# Shaping a nanobody against an Enterococcus DUF2187 protein

The target, a DUF2187 domain-containing protein from Enterococcus: MASTYGFKSPQPSSLGERFSIGQEVFFEYNQETQLGIVKNKLNNSAIVKIIKSETEDLIDFTTVISYGDLVEPIM

The starting binder, a 126-residue nanobody: QVQLVETGGGLVQPGGSLRLSCTASGFTLSDFWMRWVRQAPGKGLEWLSGISEGGSVPTYADSVKGRFTISRDNAKNTLYLQMNSLQPDDTAVYFCAALYYTGPRSIEDLIIKNYWGQGTQVTVSS

Folding the sequences together gives this model.
């Protein structure tokens, strides 16, 4: 039987609630530290766009990164 | 003492333009990747635009691409945001921010300098 909560998909996990659409995040990609923004939130991962990279060709690239692999650029 | 100071905010009618400036003191702007971020009432922070240390590689969020232009003048330690075609949903506090990071390839060992201004209010209303 389908979910009794109605017709919506489950909300992102509690780890995903830490992150907001448009928020800056650090993550590892292509053996480098990348800075990106959260474009959308999935259940256990975020869709992120790279906005700063040592490899200029990666700027504007979009990829999917687990919430546990995202670091907020605090301080 | 490190400081970023935004100026140029204010009230503008829909369709209007504003130019924001951000002047750095206490550090050399040219070492830093610079960006603009806004916070609309009751919302989280939204990155808008960034620009490489030398000024040659600007980037933009989809929501502002084509309307906003980021630039920097490293000799004046100043960052700019030209905002055109402003609409009511552009109403927000606009922050200037400077980012430098270096260190080992592991994120846990990253050395980060992340400086923020206090923000300038932009209000787009009839």
């Amino acid at each position: 039987m389908a979910s009794t909560y109605g017709f919506k998909s489950p909300q992102p996990s509690s780890l995903g609630e830490r992150f907001s659409i448009g928020q800056e995040v650090f993550f590892e990609y292509n053996q480098e530290t990348q800075l990106g923004i959260v474009k959308n939130k999935l259940n256990n991962s975020a869709i992120v766009k790279i906005i700063k990279s040592e490899t200029e060709d990666l700027i504007d690239f979009t990829t999917v990164i687990s919430y546990g692999d995202l670091v907020e650029p605090i301080m | 003492q490190v400081q970023l100071v935004e100026t140029g905010g204010g009230l503008v009618q829909p369709g209007g333009s504003l130019r924001l400036s951000c002047t750095a003191s206490g550090f050399t702007l040219s070492d830093f990747w610079m960006r603009w971020v806004r916070q609309a009432p009751g919302k989280g922070l939204e990155w808008l635009s960034g620009i490489s240390e030398g000024g040659s590689v600007p980037t933009y969020a989809d929501s502002v691409k084509g309307r906003f232009t980021i630039s920097r003048d490293n000799a004046k330690n100043t960052l700019y945001l030209q905002m055109n075609s402003l609409q009511p949903d552009d109403t927000a506090v606009y922050f200037c921010a400077a980012l430098y990071y270096t260190g080992p390839r592991s994120i846990e060992d990253l050395i980060i300098k992340n400086y923020w201004g206090q923000g300038t209010q932009v209000t787009v209303s009839s």

The site consists mostly of strands and loops, where the target's hydrophobic Phe26, Leu35 and Ile51 lie among charged residues such as Glu24, Lys49 and Lys52. The nanobody meets it with all three CDR loops and part of its framework. Residues are numbered sequentially along each chain, without an antibody numbering scheme.

All structures and binding outcomes here are computed predictions, with no measurements behind them. Each design mutates the current lead, the best binder so far, which at first is the starting sequence.

## CDR1 and the CDR3 loop

Does R35Y make this binder stickier to the target? No, it is predicted to be far less sticky. Arg35 in CDR1 forms a salt bridge with the target's Glu24, and with tyrosine there the binder cannot be placed reliably. A neutral ring probably cannot stand in for that charge pairing.

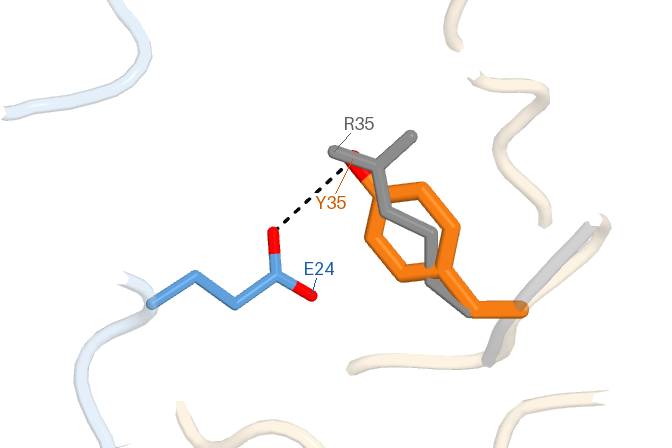
R35Y beside the target's Glu24, with the old side chain in gray, the new one in orange and target residues in blue. Only one of the repeated predictions is pictured each time, with dashes for its possible hydrogen bonds; the text counts only contacts that most of the models share.

Does the R105A variant bind more tightly than the current lead? No, it is expected to bind about as tightly. Arg105 in CDR3 only grazes the target's Glu28, Gln31 and Thr33, so its long side chain seems dispensable here. Ala105 makes a backbone hydrogen bond to that threonine, while the binder's Leu110 loses contact with the target's Phe26.

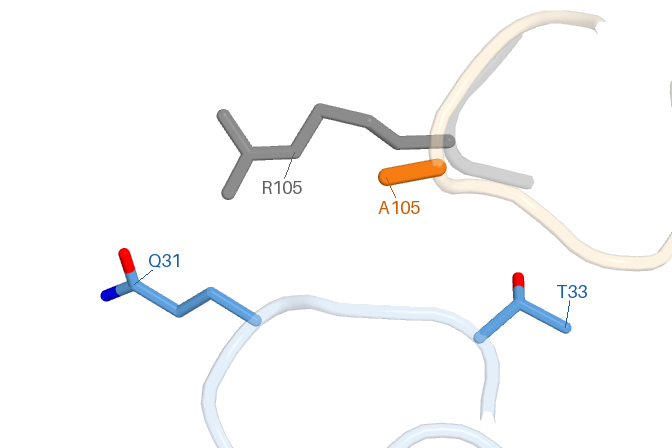
R105A with the target's Gln31 and Thr33.

True or false: N114F strengthens binding to the target. False; predicted binding gets weaker. Asn114 in CDR3 hydrogen-bonds to the backbone of the target's Pro73 and rests against its Met75. Phenylalanine keeps the methionine contact but has no polar group for the bond, which may explain the decline despite added packing between the binder's Arg35 and the target's Glu24.

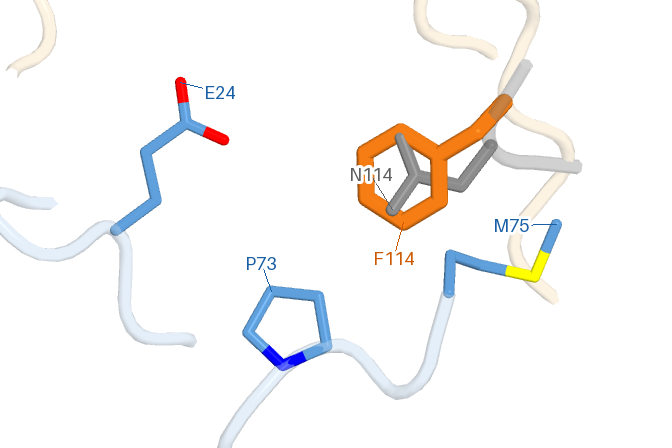
N114F with the target's Glu24, Pro73 and Met75.

Does L99I/Y101F make the binder stickier? No, it is modelled as about equally sticky. Both CDR3 positions still touch the target's Phe26, and the ring at 101 keeps the target's Thr33 and Lys52 while adding Leu35. The tyrosine hydroxyl appears to contribute little.

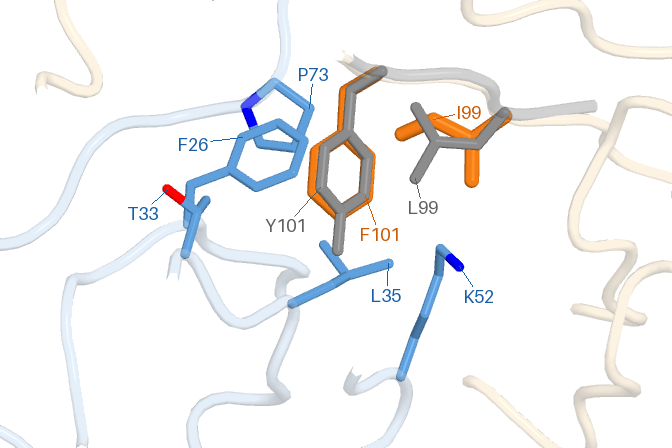
L99I/Y101F among the target's Phe26, Thr33, Leu35, Lys52 and Pro73.

## CDR2 and the end of CDR3

Does the V57F/K113V variant bind more tightly than the current lead? No, less tightly, according to the prediction. Val57 in CDR2 skims the target's Glu56 and Ile59, whereas Phe57 settles against the isoleucine. In CDR3, Val113 gives up lysine's faint contact with the target's Met75. The binder's Lys65 also loses its like-charge approach to the target's Lys49. These contacts do not explain the decline, and neither mutation can be blamed alone.

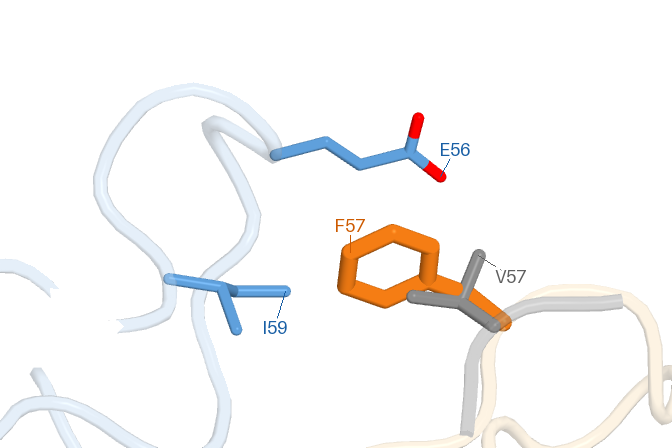
V57F with the target's Glu56 and Ile59.

True or false: N114Y strengthens binding. False; computed binding weakens. Tyr114 lies against the target's Pro73 and Ile74, replacing asparagine's contact with Met75 and its hydrogen bond to the Pro73 backbone. The binder's Arg35 again gains packing against the target's Glu24. Both aromatic replacements lose the same bond, suggesting that a small polar side chain suits this CDR3 position.

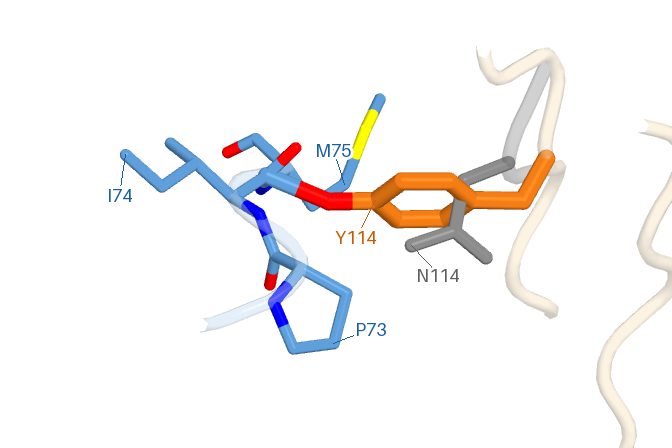
N114Y with the target's Pro73, Ile74 and Met75.

## Side chains of CDR1 and CDR2

Does W33Y make the binder stickier? Yes, it is predicted to be stickier. Trp33 in CDR1 touches the target's Leu35, Ile51 and Lys52, and tyrosine keeps all but Ile51. Nearby, the binder's Arg35 gains packing against the target's Glu24, though weaker designs gain that too. The smaller ring may simply fit better. W33Y is carried forward in the current lead.

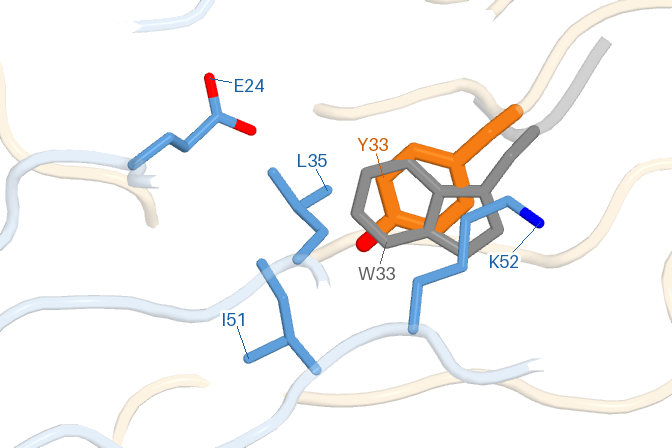
W33Y with the target's Glu24, Leu35, Ile51 and Lys52.

Does the P58T variant bind more tightly than the current lead? No, about as tightly in the prediction. Neither proline nor threonine at this CDR2 position makes lasting contact with the target, which fits the lack of effect. Proline stays.

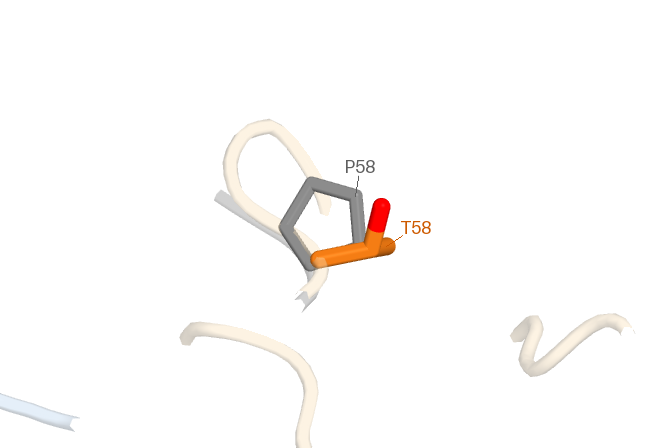
P58T, with no target residue near enough to draw.

## The body of CDR3

True or false: Y101W strengthens binding. False; predicted binding is essentially unchanged. The binder's Tyr101 sits against the target's Phe26 and Lys52. Tryptophan keeps both and reaches its Leu35, while the binder's Pro104 picks up the target's Glu32. There seems to be room for a larger ring but little to gain from it.

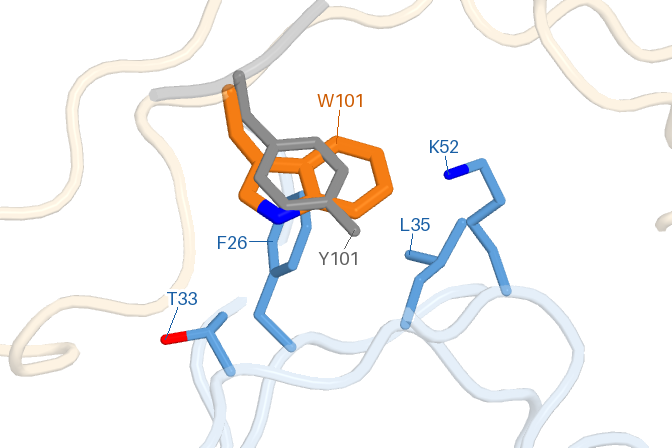
Y101W with the target's Phe26, Thr33, Leu35 and Lys52.

Does Y101E make the binder stickier? No, it is computed to be far less sticky. The tyrosine ring that met the target's Phe26 and Lys52 is gone, and no trustworthy bound arrangement emerges. Glutamate could in principle pair with the lysine, but putting a charge against a largely hydrophobic patch probably costs much more.

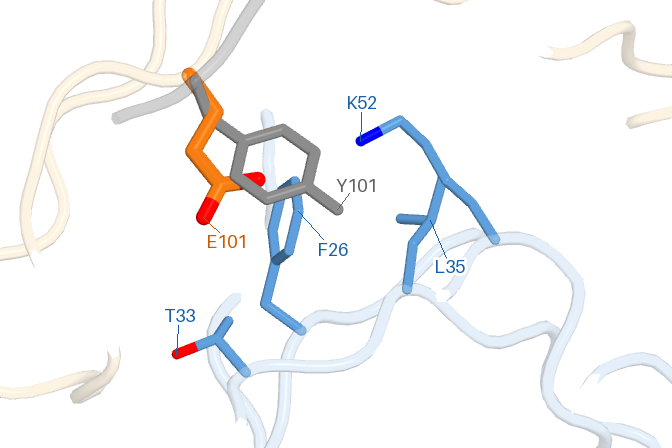
Y101E with the target's Phe26, Thr33, Leu35 and Lys52.

Does the P104T variant bind more tightly than the current lead? Yes, it is expected to bind more tightly. The binder's Pro104 has no stable contact, whereas Thr104 forms a backbone-to-backbone hydrogen bond with the target's Thr33 and leans on its Glu54. That same Thr33 gains a backbone hydrogen bond with the binder's Ile107 and loses contact with the binder's Leu110. Replacing proline frees the backbone and restores an amide hydrogen, which plausibly helps the loop pair with the target strand. P104T joins W33Y in the current lead.

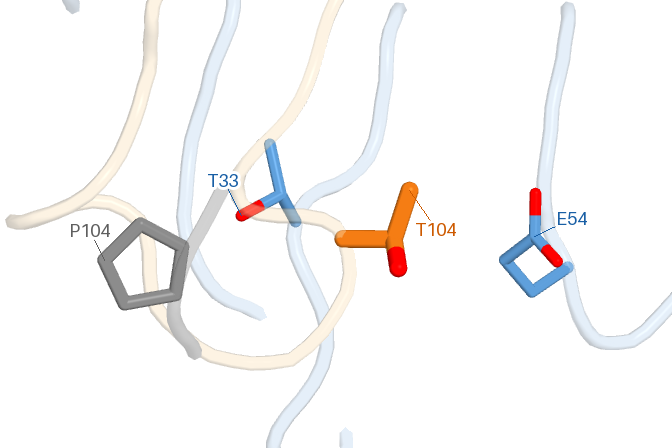
P104T with the target's Thr33 and Glu54, the old binder laid onto the new pose.

True or false: Y101G/I112V strengthens binding. False; modelled binding gets much weaker. Gly101 loses tyrosine's contacts with the target's Phe26 and Lys52, while Val112 touches Phe26 as isoleucine did. The binder's Gly103 and Ile107 lose their backbone hydrogen bonds to the target's Thr33, although the binder's Leu110 regains contact there. The missing ring is the likelier cause, but the mutations are not tested separately.

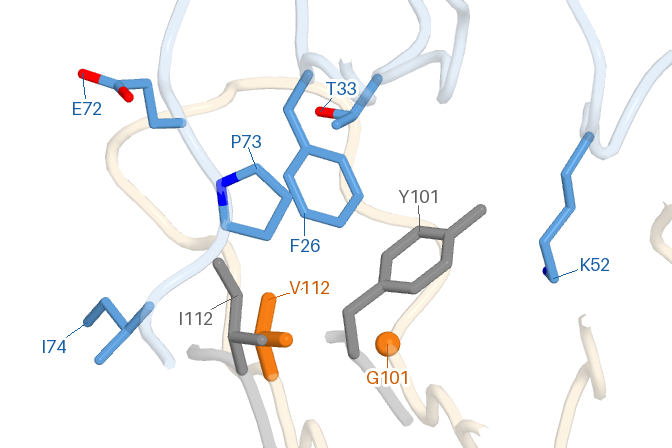
Y101G/I112V with target residues including Phe26, Thr33 and Lys52.

Does G103H make the binder stickier? No, less sticky by prediction. Histidine touches and hydrogen-bonds to the target's Glu54, but glycine's backbone bond to the target's Thr33 disappears, as does that of the binder's Ile107. The binder's Thr104 leaves Glu54 and adds a bond to Thr33, which the binder's Leu110 now touches too. A side chain at 103 seems to push the loop into a less favorable arrangement.

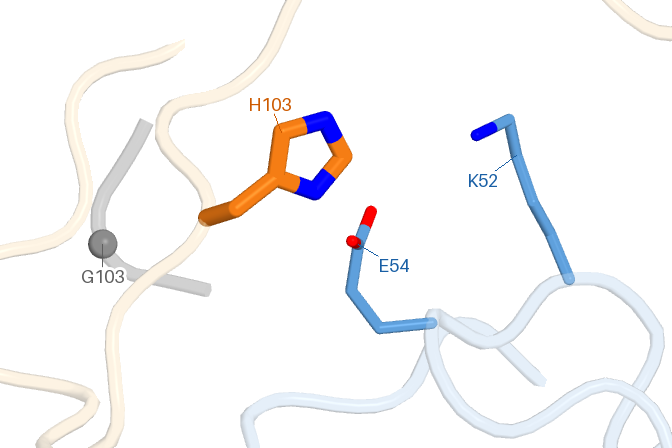
G103H with the target's Lys52 and Glu54.

Does the Y33L/T104K variant bind more tightly than the current lead? No, it is predicted to bind about as tightly. In CDR1, Leu33 keeps the target's Lys52 but loses its Leu35. In CDR3, Lys104 preserves threonine's backbone bond to the target's Thr33 and its packing against Glu54, and adds a salt bridge with that glutamate. A gain may offset a loss, or both changes may be neutral. Neither is kept.

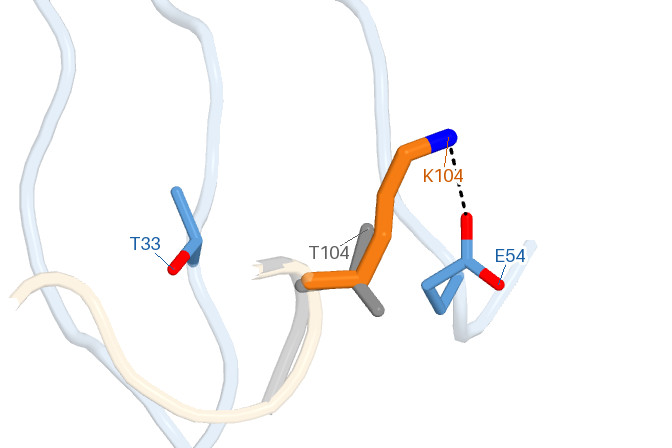
T104K with the target's Thr33 and Glu54.

True or false: I107Q strengthens binding. False; predicted binding gets weaker. The binder's Ile107 nestles among the target's Phe26, Phe27, Glu28 and Val71 and has a backbone hydrogen bond to its Thr33. Glutamine holds none of these, and the binder's Gly103 and Thr104 lose their contacts too, while its Arg105 takes up the target's Glu28 and Val71. The hydrophobic isoleucine apparently anchors this stretch of loop.

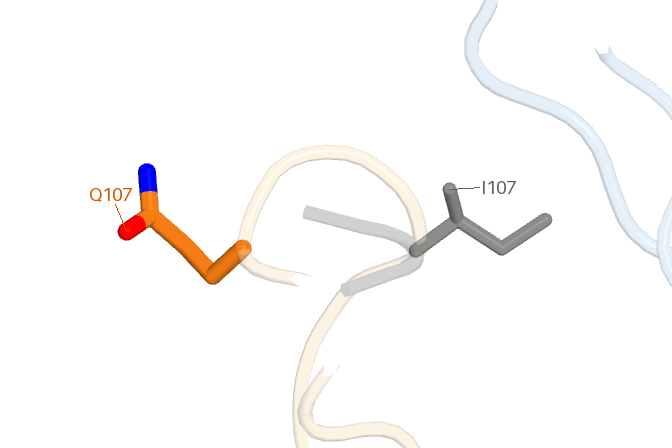
I107Q, with the old binder laid onto the new pose and no target residue near enough to draw.

## Across the three loops

Does R35H/T59Y make the binder stickier? No, it is expected to be far less sticky. In the current lead, Arg35 in CDR1 lies against the target's Glu24 in a salt bridge, and Thr59 in CDR2 just brushes the target's Ile51 and Ile59. The variant has no dependable placement on the target. Histidine is shorter than arginine and mostly neutral, so a lost salt bridge would fit the R35Y result, though T59Y may contribute.

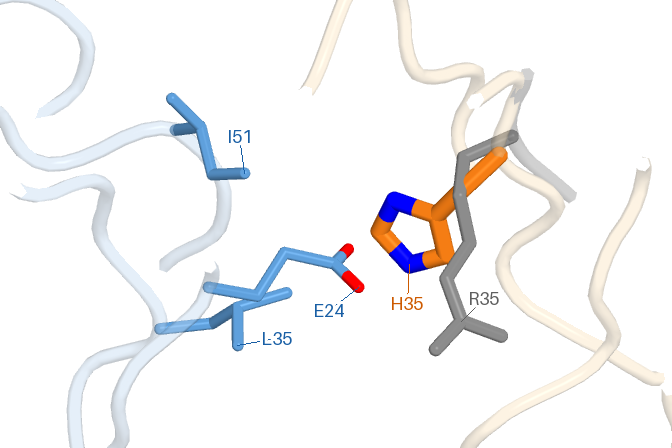
R35H with the target's Glu24, Leu35 and Ile51, the variant laid onto the earlier design's pose.

Does the L29F/V57I variant bind more tightly than the current lead? Yes, it is computed to bind more tightly. Position 29 in CDR1 makes no persistent target contact with either side chain. In CDR2, Ile57 rests against the target's Glu56, which valine only skimmed. That extra reach may help, or Phe29 may steady CDR1 from within, but the effects cannot be separated. Both mutations enter the current lead.

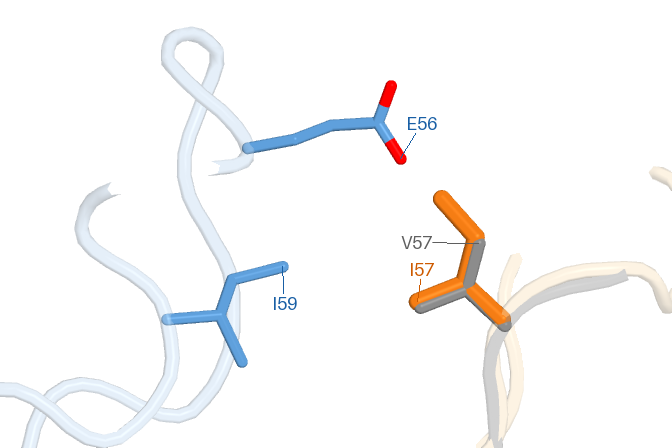
V57I with the target's Glu56 and Ile59.

True or false: Y33W/I112Y strengthens binding. False; modelled binding weakens. Trp33 in CDR1 regains the target's Ile51. Tyr112 in CDR3 keeps the target's Phe26, adds its Pro73 and Ile74, and hydrogen-bonds to its backbone at Glu72 and Ile74. The binder's Tyr101 gains the target's Thr33, but the binder's Arg35 loses packing against the target's Glu24. Undoing the favorable W33Y may outweigh the new contacts, leaving the effect of I112Y itself unknown.

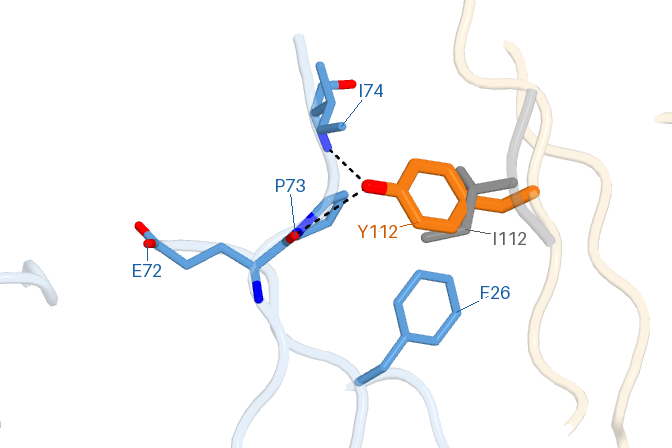
I112Y with the target's Phe26, Glu72, Pro73 and Ile74.

Does L99I alone make the binder stickier? No, it is predicted to be about equally sticky. Leu99 in CDR3 touches the target's Phe26 and Leu35, and isoleucine keeps only Phe26. The binder's Tyr33 gains a hydrogen bond to the target's Ile51 backbone and the binder's Ile107 meets the target's Thr33, while framework Asp62 loses its salt bridge with the target's Lys49. Either hydrophobic isomer seems to serve, and leucine stays.

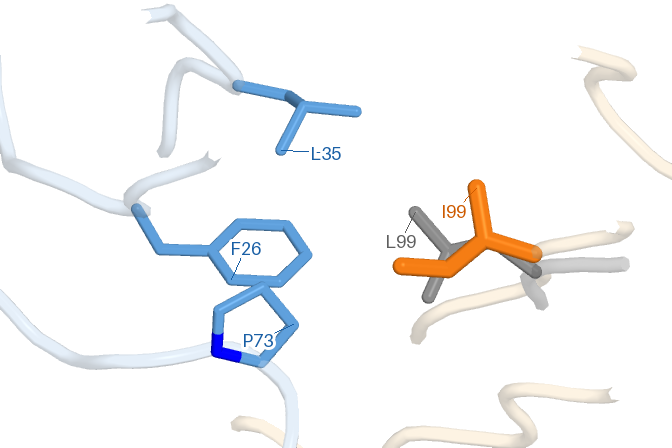
L99I with the target's Phe26, Leu35 and Pro73.

## The whole interface

The best design overall carries L29F/W33Y/V57I/P104T. It is predicted to bind far better than the starting nanobody, and its interface is modelled with confidence.

Its sequence: QVQLVETGGGLVQPGGSLRLSCTASGFTFSDFYMRWVRQAPGKGLEWLSGISEGGSIPTYADSVKGRFTISRDNAKNTLYLQMNSLQPDDTAVYFCAALYYTGTRSIEDLIIKNYWGQGTQVTVSS

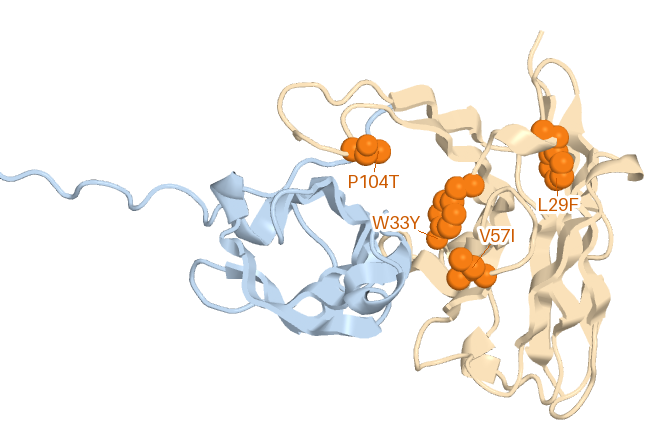
The final complex, with the target in pale blue, the binder in pale orange and side chains that differ from the start as orange spheres.

What does this target want from a binder? The predictions favor arginine at binder position 35, paired with the target's Glu24, and a hydrophobic cover over the target's Phe26. That cover comes from the binder's Ile107, Leu110 and Ile112, leucine or isoleucine at 99, and an aromatic ring at 101, where tyrosine, phenylalanine and tryptophan all serve.

They also favor a CDR3 backbone that can hydrogen-bond to the target's Thr33, with glycine at 103 and threonine in place of proline at 104. Elsewhere on the binder, they prefer asparagine at 114, tyrosine over tryptophan at 33, and Phe29 together with Ile57. The binder's Trp47, Glu53, Tyr60 and Asp62 also make modelled contacts, but no design tests them.

The changes to avoid, on these predictions, are removing the charge at binder position 35 or the ring at 101, making 107 polar, and adding bulk at 103 or 114. Extra contacts alone do not ensure better predicted binding.